The starting design is a 70-residue minibinder aimed at an NAD-dependent epimerase/dehydratase domain-containing protein from Actinomycetes. All structures and outcomes here are computed, and none is measured.

The target sequence: MRAIVRNPDAHPLVRELGAEPVTGDVLDRDGLLRALDGTAADAVVHEATALRDAKVQRRIPADDPTGLLRTVGTANLLAAAELVGAGRFVTQSLILGYGYRDHGDRPLTERDPFGVYTGGVADEVVRATVAGEQQVFDAPVDGIALRYGLFYGPGAFSDLFADMMRKHSPVGPLGAGGVNSWLHVEDAAAATVAALERGVAGRAYNLADDTPITWREFFAEVARSQGTPRPIRLPAWMIKLAVPYIGALMVDTSMRISSALAHEELGWRPRYASVAQGLAAR

The starting binder: DELEAVKKIFAYYQQRYQLLFFLEYFKAIIKKFFDDDDLLDFLKDLEDKLKDDNGGNDDDFDVNILVDRR

Predicted complex (target, then binder):
């Protein structure tokens, strides 16, 4: 197994995790293809995300680095898949590709419209996610998209927010916030493997636990499970004034998703059915 | 086995991306409303630790996996 990393300083870590590192930049098509020449593989997993030169902006721009990895990066990795003879392509997607709005109380399925735009500050995230999925589905590969819920668990959001709460940092909105669909990081990793083994070509899979909760409930569970002070929260207007994207994510978006298709076709279930269960298990 | 390595790489890189992404946003909130240099230094120290764990010198988490399942 090989892992493509842009920075060769990551090679020792990649080997420790059990892969052979390859230096390459998925935004540099010719460089990527040269680095992989003579390589053979059965599948590609596209999990790349970018923090390079990431900046907090009021509206997510068309040249957002993560958006470029979802669009240009996907196109270049599909060319790499052809070069190495990979017949399966599993791409990262996300449930936020359904759109940054209140989707109501009925759980979304993969049959519901994906790529719903609001005219809001996060529409470019939605556009890039849709474009990434569509490229994979249109390519001559067994293409699979994994629409992950928001990650929590050891070393993830729950640990970050616990540390912030201990330092009396604000963590989220004063009201309940939107309802979100969560996913324990170990369950997300297991679903990725399940898709490699059992994914049906041309499918998108919703991946979340069984228990959507609000951002307020999430922060309360973090505080309870880790014995932190009560979360400090801000009025929604303060969040929207400082960082409109967090307002779109935590306040304006409510999303309950169903993972029934992943259960049926991947034989995958969340080990942790709720944030409360996942945080209690440690 | 190769599939265990897929899980480890996924968990390592996806977790850290998500954390670093949100740290930038919360630093912006703190700067705008609280002017609390101790809290900003704390968030910066968390960010630096997460970047150091990524092999030292680069704030990129660009990872893609080629799998041979034979």
């Amino acid at each position: 197994m090989r892992a493509i990393v842009r920075n060769p300083d990551a090679h020792p870590l990649v080997r420790e995790l059990g892969a052979e590192p390859v230096t390459g930049d998925v935004l540099d098509r010719d460089g990527l293809l040269r680095a992989l020449d003579g390589t053979a593989a059965d599948a590609v997993v596209h999990e790349a995300t970018a923090l390079r030169d990431a900046k907090v902006q009021r509206r997510i721009p068309a040249d957002d680095p993560t958006g470029l990895l979802r669009t240009v990066g996907t196109a270049n990795l599909l060319a790499a898949a052809e070069l190495v003879g990979a017949g399966r392509f599993v791409t990262q997607s996300l449930i936020l590709g359904y759109g940054y709005r209140d989707h109501g109380d009925r759980p979304l399925t993969e049959r519901d419209p994906f790529g719903v735009y609001t005219g809001g500050v996060a529409d470019e995230v939605v556009r890039a996610t849709v474009a990434g999925e569509q490229q994979v589905f249109d390519a001559p590969v067994d293409g699979i998209a994994l629409r992950y819920g928001l990650f929590y668990g050891p070393g993830a959001f729950s640990d970050l927010f616990a540390d912030m709460m201990r330092k009396h940092s604000p963590v989220g909105p004063l009201g309940a916030g939107g309802v979100n669909s969560w996913l324990h990081v170990e369950d997300a990793a297991a679903a990725t493997v399940a898709a490699l083994e059992r994914g049906v070509a041309g499918r998108a899979y919703n991946l979340a636990d069984d228990t959507p909760i609000t951002w307020r409930e999430f922060f309360a569970e973090v505080a309870r499970s880790q014995g932190t002070p009560r979360p400090i929260r801000l009025p929604a207007w303060m969040i929207k004034l400082a960082v409109p994207y967090i307002g779109a994510l935590m306040v304006d978006t409510s999303m309950r998703i169903s993972s029934a298709l992943a259960h049926e076709e991947l034989g995958w279930r969340p080990r942790y059915a709720s944030v409360a269960q996942g945080l209690a298990a440690r | 086995d190769e599939l265990e390595a897929v899980k480890k790489i996924f968990a390592y890189y996806q977790q850290r991306y998500q954390l670093l992404f949100f740290l930038e946003y919360f630093k912006a909130i703190i700067k705008k409303f609280f002017d609390d240099d101790d809290l900003l230094d704390f968030l910066k120290d968390l960010e630096d630790k997460l970047k150091d764990d990524n092999g030292g010198n680069d704030d990129d988490f660009d990872v893609n996996i080629l799998v041979d399942r034979r």

The binder's long first helix runs across the target, setting F10, F22 and F26 against largely hydrophobic surfaces. A second helix contributes L39 and F42. After an acidic loop, binder residues 63 to 67 form a strand whose backbone hydrogen-bonds to target strands around R2 and V45. Each trial makes substitutions in the template, meaning the best design so far.

Is E24→Q an upgrade over the starting design? E24, in the first helix, only grazes target V56.

Yes, it's a predicted upgrade. Q24 packs against that valine, while binder A28 loses touch with it. A neutral amide probably sits more comfortably than a charge beside a hydrophobic side chain. Q24 joins the template.

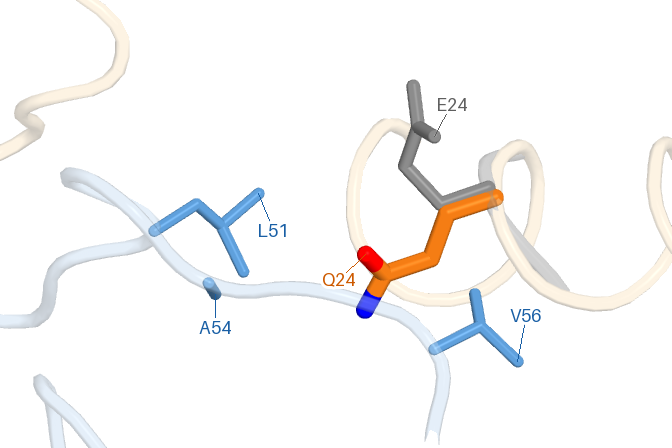
E24→Q near target L51, A54 and V56, with the old side chain in gray, the new one in orange and target residues in blue. The close-ups each come from a single predicted structure, whose polar contacts are dashed; the text follows the consensus of the predictions, so the two can differ.

Is A5→L + Y13→E + D68→E + R69→V predicted to be affinity-enhancing, affinity-reducing or neutral? In the first helix, A5 rests on target M1 and G18, and Y13 brushes target L13 and its neighbors. In the tail, D68 lies near the like-charged target D42, and R69 hydrogen-bonds to target D42 and L196.

Strongly affinity-reducing, by prediction. L5 meets target M1 and L17, and E68 gains a salt bridge to target R2, but E13 has no stable contact and V69 loses the hydrogen bonds. Those losses may outweigh the gains, though no single substitution can be blamed.

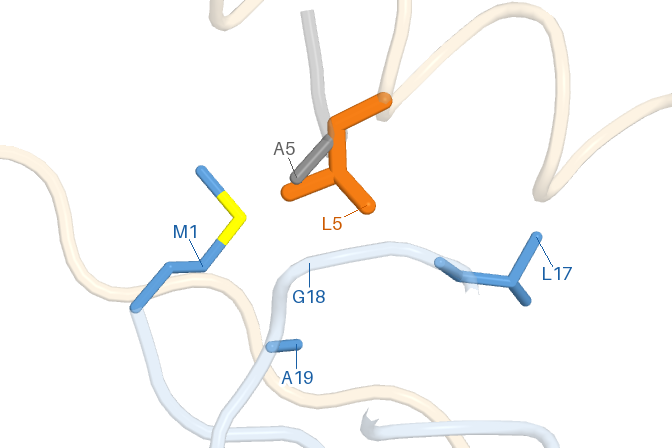
A5→L with target M1, L17, G18 and A19.

What does F42→R do to binding? F42, in the second helix, lies against target D163 and K167.

It impairs predicted binding. R42 finds no lasting contact, despite the nearby aspartate. The ring probably offers a broad packing surface that flexible arginine cannot replace, and the target lysine may repel the new charge.

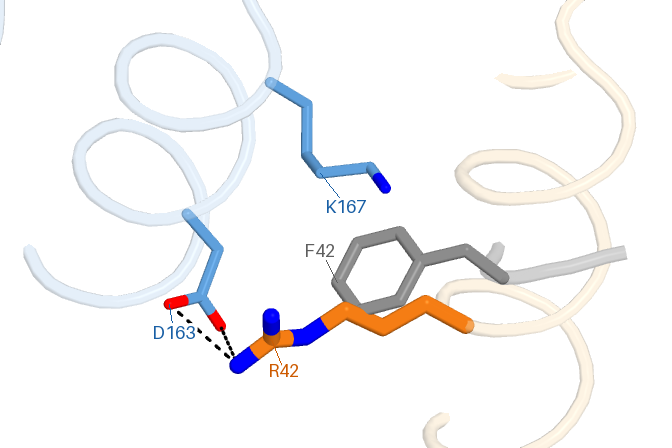
F42→R with target D163 and K167.

Does E2→S + L19→Y + G56→S + I65→L improve modelled binding? In the first helix, E2 hydrogen-bonds to the backbone of target M1, and L19 touches target A156, F157 and L160. G56, in the loop, has no stable contact, while I65, in the strand, packs against target M1 and V45.

Yes, in the prediction. S2 only grazes target M1, Y19 stays on target F157 and L160, and S56 brushes target N7 and D9. L65 keeps its backbone pairing and packs against target A3 and V45. Leucine may fit between the target strands better, but the credit belongs to the set, and all four are carried forward.

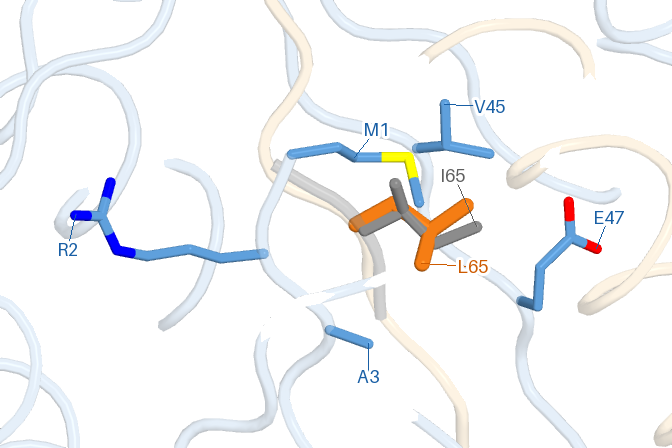
I65→L with target M1, R2, A3, V45 and E47.

Is the binder predicted to bind better or worse after Y12→F + Q18→K + L23→M + L66→I? Along the first helix, Y12 touches target L13 and L17, Q18 sits on target F151 and F157, and L23 skims target L160. In the strand, L66 packs against target R2, I4 and L36.

Much worse, the prediction says. F12 and K18 keep the same partners, M23 settles onto target L160, and I66 trades packing on target R2 for V44. Binder N64 also loses a hydrogen bond to the backbone of target E47. Placing lysine's charge against aromatic rings could be costly, but these modest contact changes don't explain so large a drop.

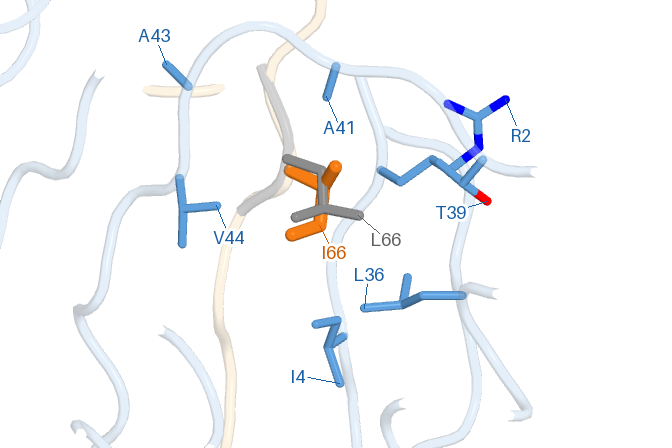
L66→I with target R2, I4, L36, V44 and their neighbors.

Does S2→F + Q14→Y + Y19→V + L66→W improve complementarity? S2 barely reaches target M1, Q14 hydrogen-bonds to target Q92 beside F151, and Y19 lies on target F157 and L160. L66 again starts against target R2, I4 and L36.

No, predicted binding worsens. Yet F2 reaches target V193 and L196, Y14 keeps the hydrogen bond, V19 adds target A156, and W66 extends to target L77, A80 and V84. Binder A5 and V6 both lose target M1, so the added bulk may shift the helix. More contact need not mean a better fit.

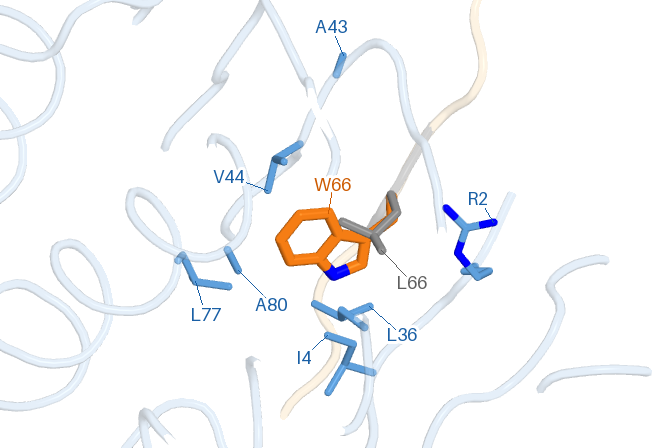
L66→W with target I4, L36, V44, L77, A80 and their neighbors.

Is F33→L an upgrade over the template? F33, near the end of the first helix, packs against target M238 and L241.

No, it's predicted to be a sideways move. L33 keeps target M238 and exchanges L241 for A242, suggesting that this patch accepts an aliphatic side chain as readily as a ring. The template keeps F33.

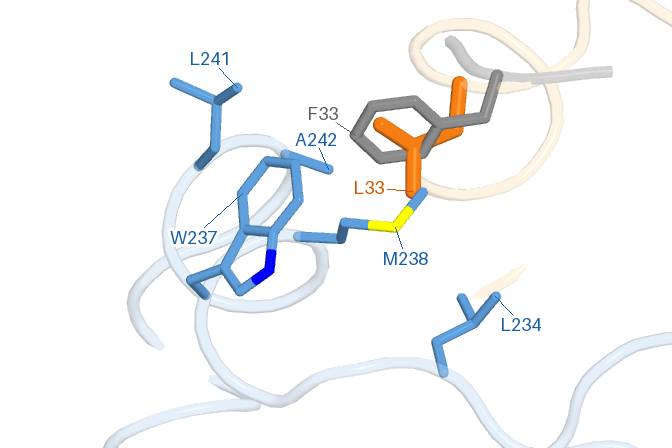
F33→L with target L234, W237, M238, L241 and A242.

How should Q15→N be classified for predicted affinity? Q15, in the first helix, touches target G155, A156 and V185.

Neutral, as modelled. N15 retains those partners and adds a hydrogen bond to the backbone of target P154, while binder F61 loses one to target T49. The shorter amide seems to do much the same job and is not adopted.

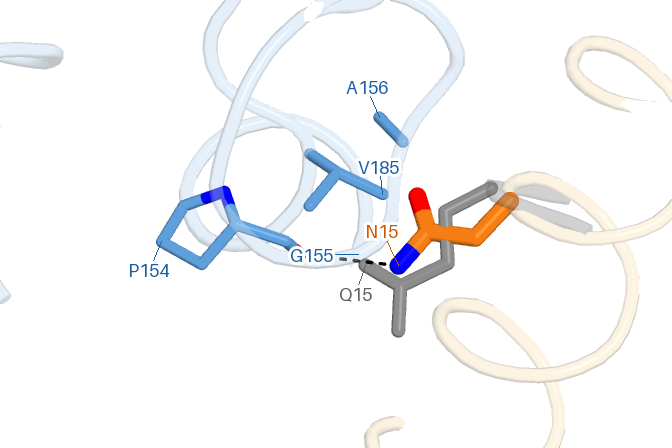
Q15→N with target P154, G155, A156 and V185.

What happens to binding with D62→I? D62, just before the strand, pairs its backbone with target T49 and touches target L69.

Binding is predicted to suffer. I62 packs against target V26, A48 and L69 but loses the backbone pairing, and binder N64 and L66 lose contacts too. A branched hydrophobic residue may distort the approach to the strand.

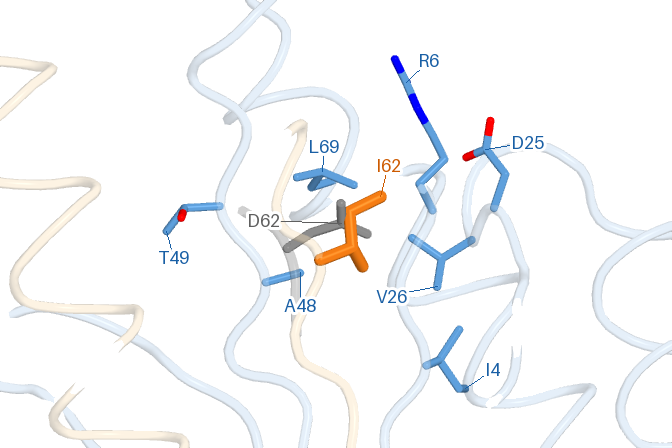
D62→I with target V26, A48, T49, L69 and their neighbors.

Does Q15→S improve computed binding? The template still has glutamine here, against target G155, A156 and V185.

Yes, predicted binding improves. S15 touches only target A156, and binder F10 gains contact with target T192. Since asparagine made no difference, it may take a side chain as small as serine to let the helix settle. S15 enters the template.

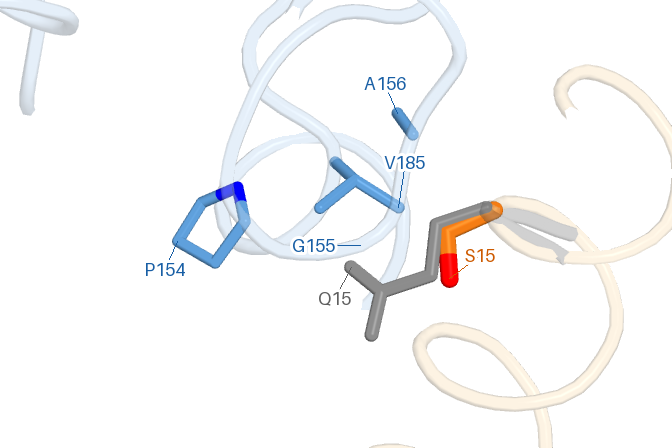
Q15→S with target P154, G155, A156 and V185.

Would predicted binding be better or worse after D62→N? In this template, D62 forms a salt bridge with target R52 alongside its contacts with target T49 and L69.

Neither, it is expected to be similar. N62 gives up the salt bridge but preserves the pairing with target T49 and adds a hydrogen bond to the backbone of target E47. Taken with the isoleucine result, this suggests that a small polar residue preserving the backbone geometry matters more than charge. D62 stays.

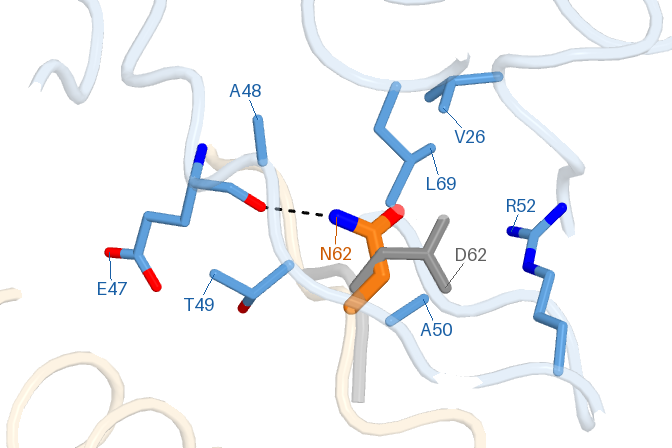
D62→N with target E47, T49, R52, L69 and their neighbors.

Does Q18→E improve complementarity? Q18 sits midway along the first helix, against target F151 and F157.

No, modelled binding worsens. E18 touches both rings and even hydrogen-bonds to the backbone of target F151, while binder F10, F21 and Y25 lose some packing. The shape is nearly unchanged, so the likely cost is burying a charge in an aromatic site. That would also fit the earlier set containing K18.

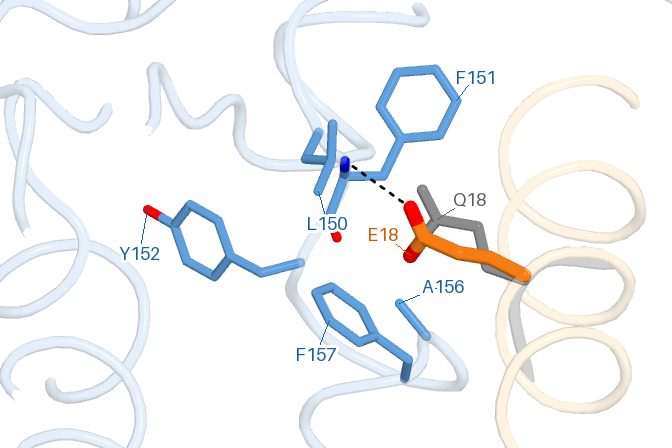
Q18→E with target L150, F151, Y152, A156 and F157.

Is A5→I + Y13→F + F42→H + F61→L an upgrade? A5 touches target G18, Y13 skims target L13 and its neighbors, and F42 lies on target D163, M164 and K167. In the loop, the backbone of F61 hydrogen-bonds to target T49.

No, it's a predicted downgrade. I5 adds target M1, F13 remains marginal, and L61 keeps the backbone bond. H42 hydrogen-bonds to target D163 but loses M164, while binder L3, V6 and K7 shed contacts. Weaker packing at position 42 would echo the arginine result, though this set cannot isolate it.

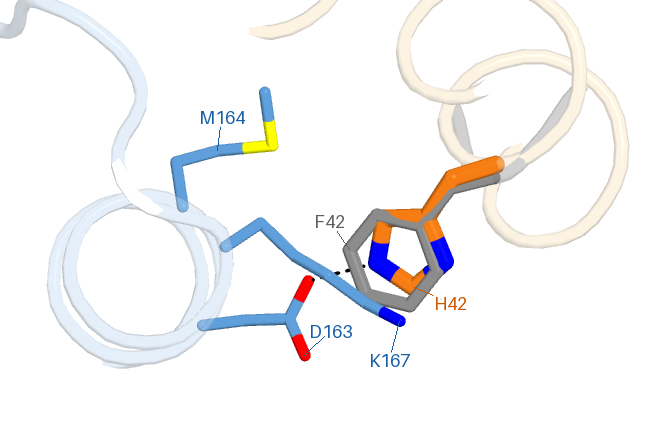
F42→H with target D163, M164 and K167.

Is Y13→F alone expected to be affinity-enhancing, affinity-reducing or neutral? The tyrosine makes only glancing contacts, including target L13, V14 and L17.

Neutral in the prediction. F13 packs against target L13, and the hydroxyl appears dispensable. The previous decline therefore probably involves the other substitutions. The template keeps Y13.

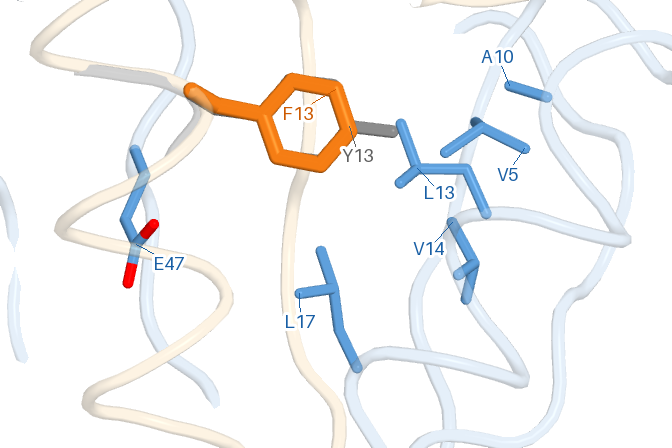
Y13→F with target V5, A10, L13, V14, L17 and E47.

What does A28→E do to binding? A28, in the first helix, just reaches target A242 and V243.

It leaves predicted binding about the same. E28 packs against target V56 and V243, perhaps using its methylene groups while its charge stays in solvent. It is not carried forward.

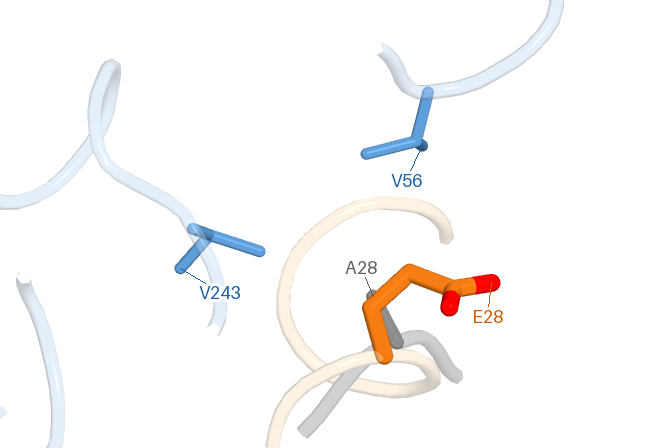
A28→E with target V56 and V243.

Does F26→I improve modelled binding? F26, in the first helix, sits among target L160, F161, M164 and V171.

No, it's predicted to be roughly neutral. I26 loses target V171 but keeps the others, so a smaller hydrophobic side chain seems sufficient. F26 stays.

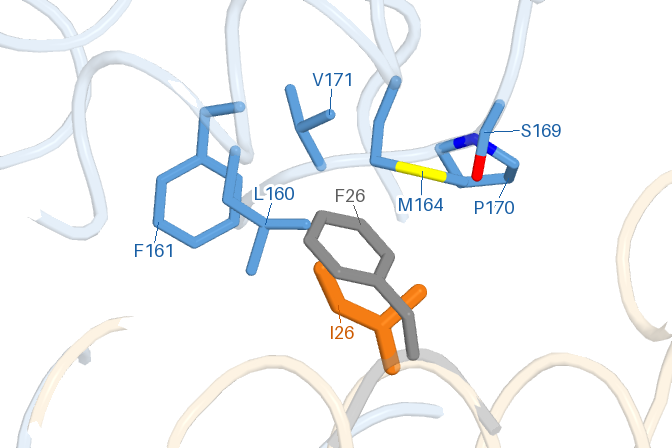
F26→I with target L160, F161, M164, V171 and their neighbors.

The best design overall carries E2→S + Q15→S + L19→Y + E24→Q + G56→S + I65→L. Its predicted binding is far better than the starting design's, and its interface is modelled with confidence.

The final sequence: DSLEAVKKIFAYYQSRYQYLFFLQYFKAIIKKFFDDDDLLDFLKDLEDKLKDDNGSNDDDFDVNLLVDRR

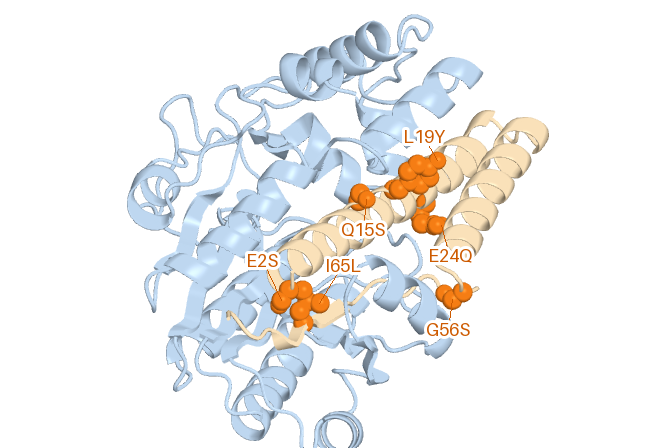
The whole final complex, with the target in pale blue, the binder in pale orange and side chains that differ from the start as orange spheres.

For this target, the predictions favor a long helix with a hydrophobic face, joined by a strand that pairs with the target's backbone. Binder F10 sits against target Y148 and F151, and binder F21, F22 and Y25 cover the region around target I246, although none of these was varied. Binder positions 26 and 33 accept either phenylalanine or the aliphatic replacement tried. Position 42 does best with phenylalanine against target D163, M164 and K167.

Elsewhere on the binder, the predictions favor small serine at 15, neutral glutamine at 18 and 24, and aspartate or asparagine at 62. The strand fares best with leucines at 65 and 66, though those positions changed only in combinations. The predictions argue against a charge beside target F151 and F157, arginine at binder position 42, a branched hydrophobic residue at 62, and adding bulk simply to touch more of the target.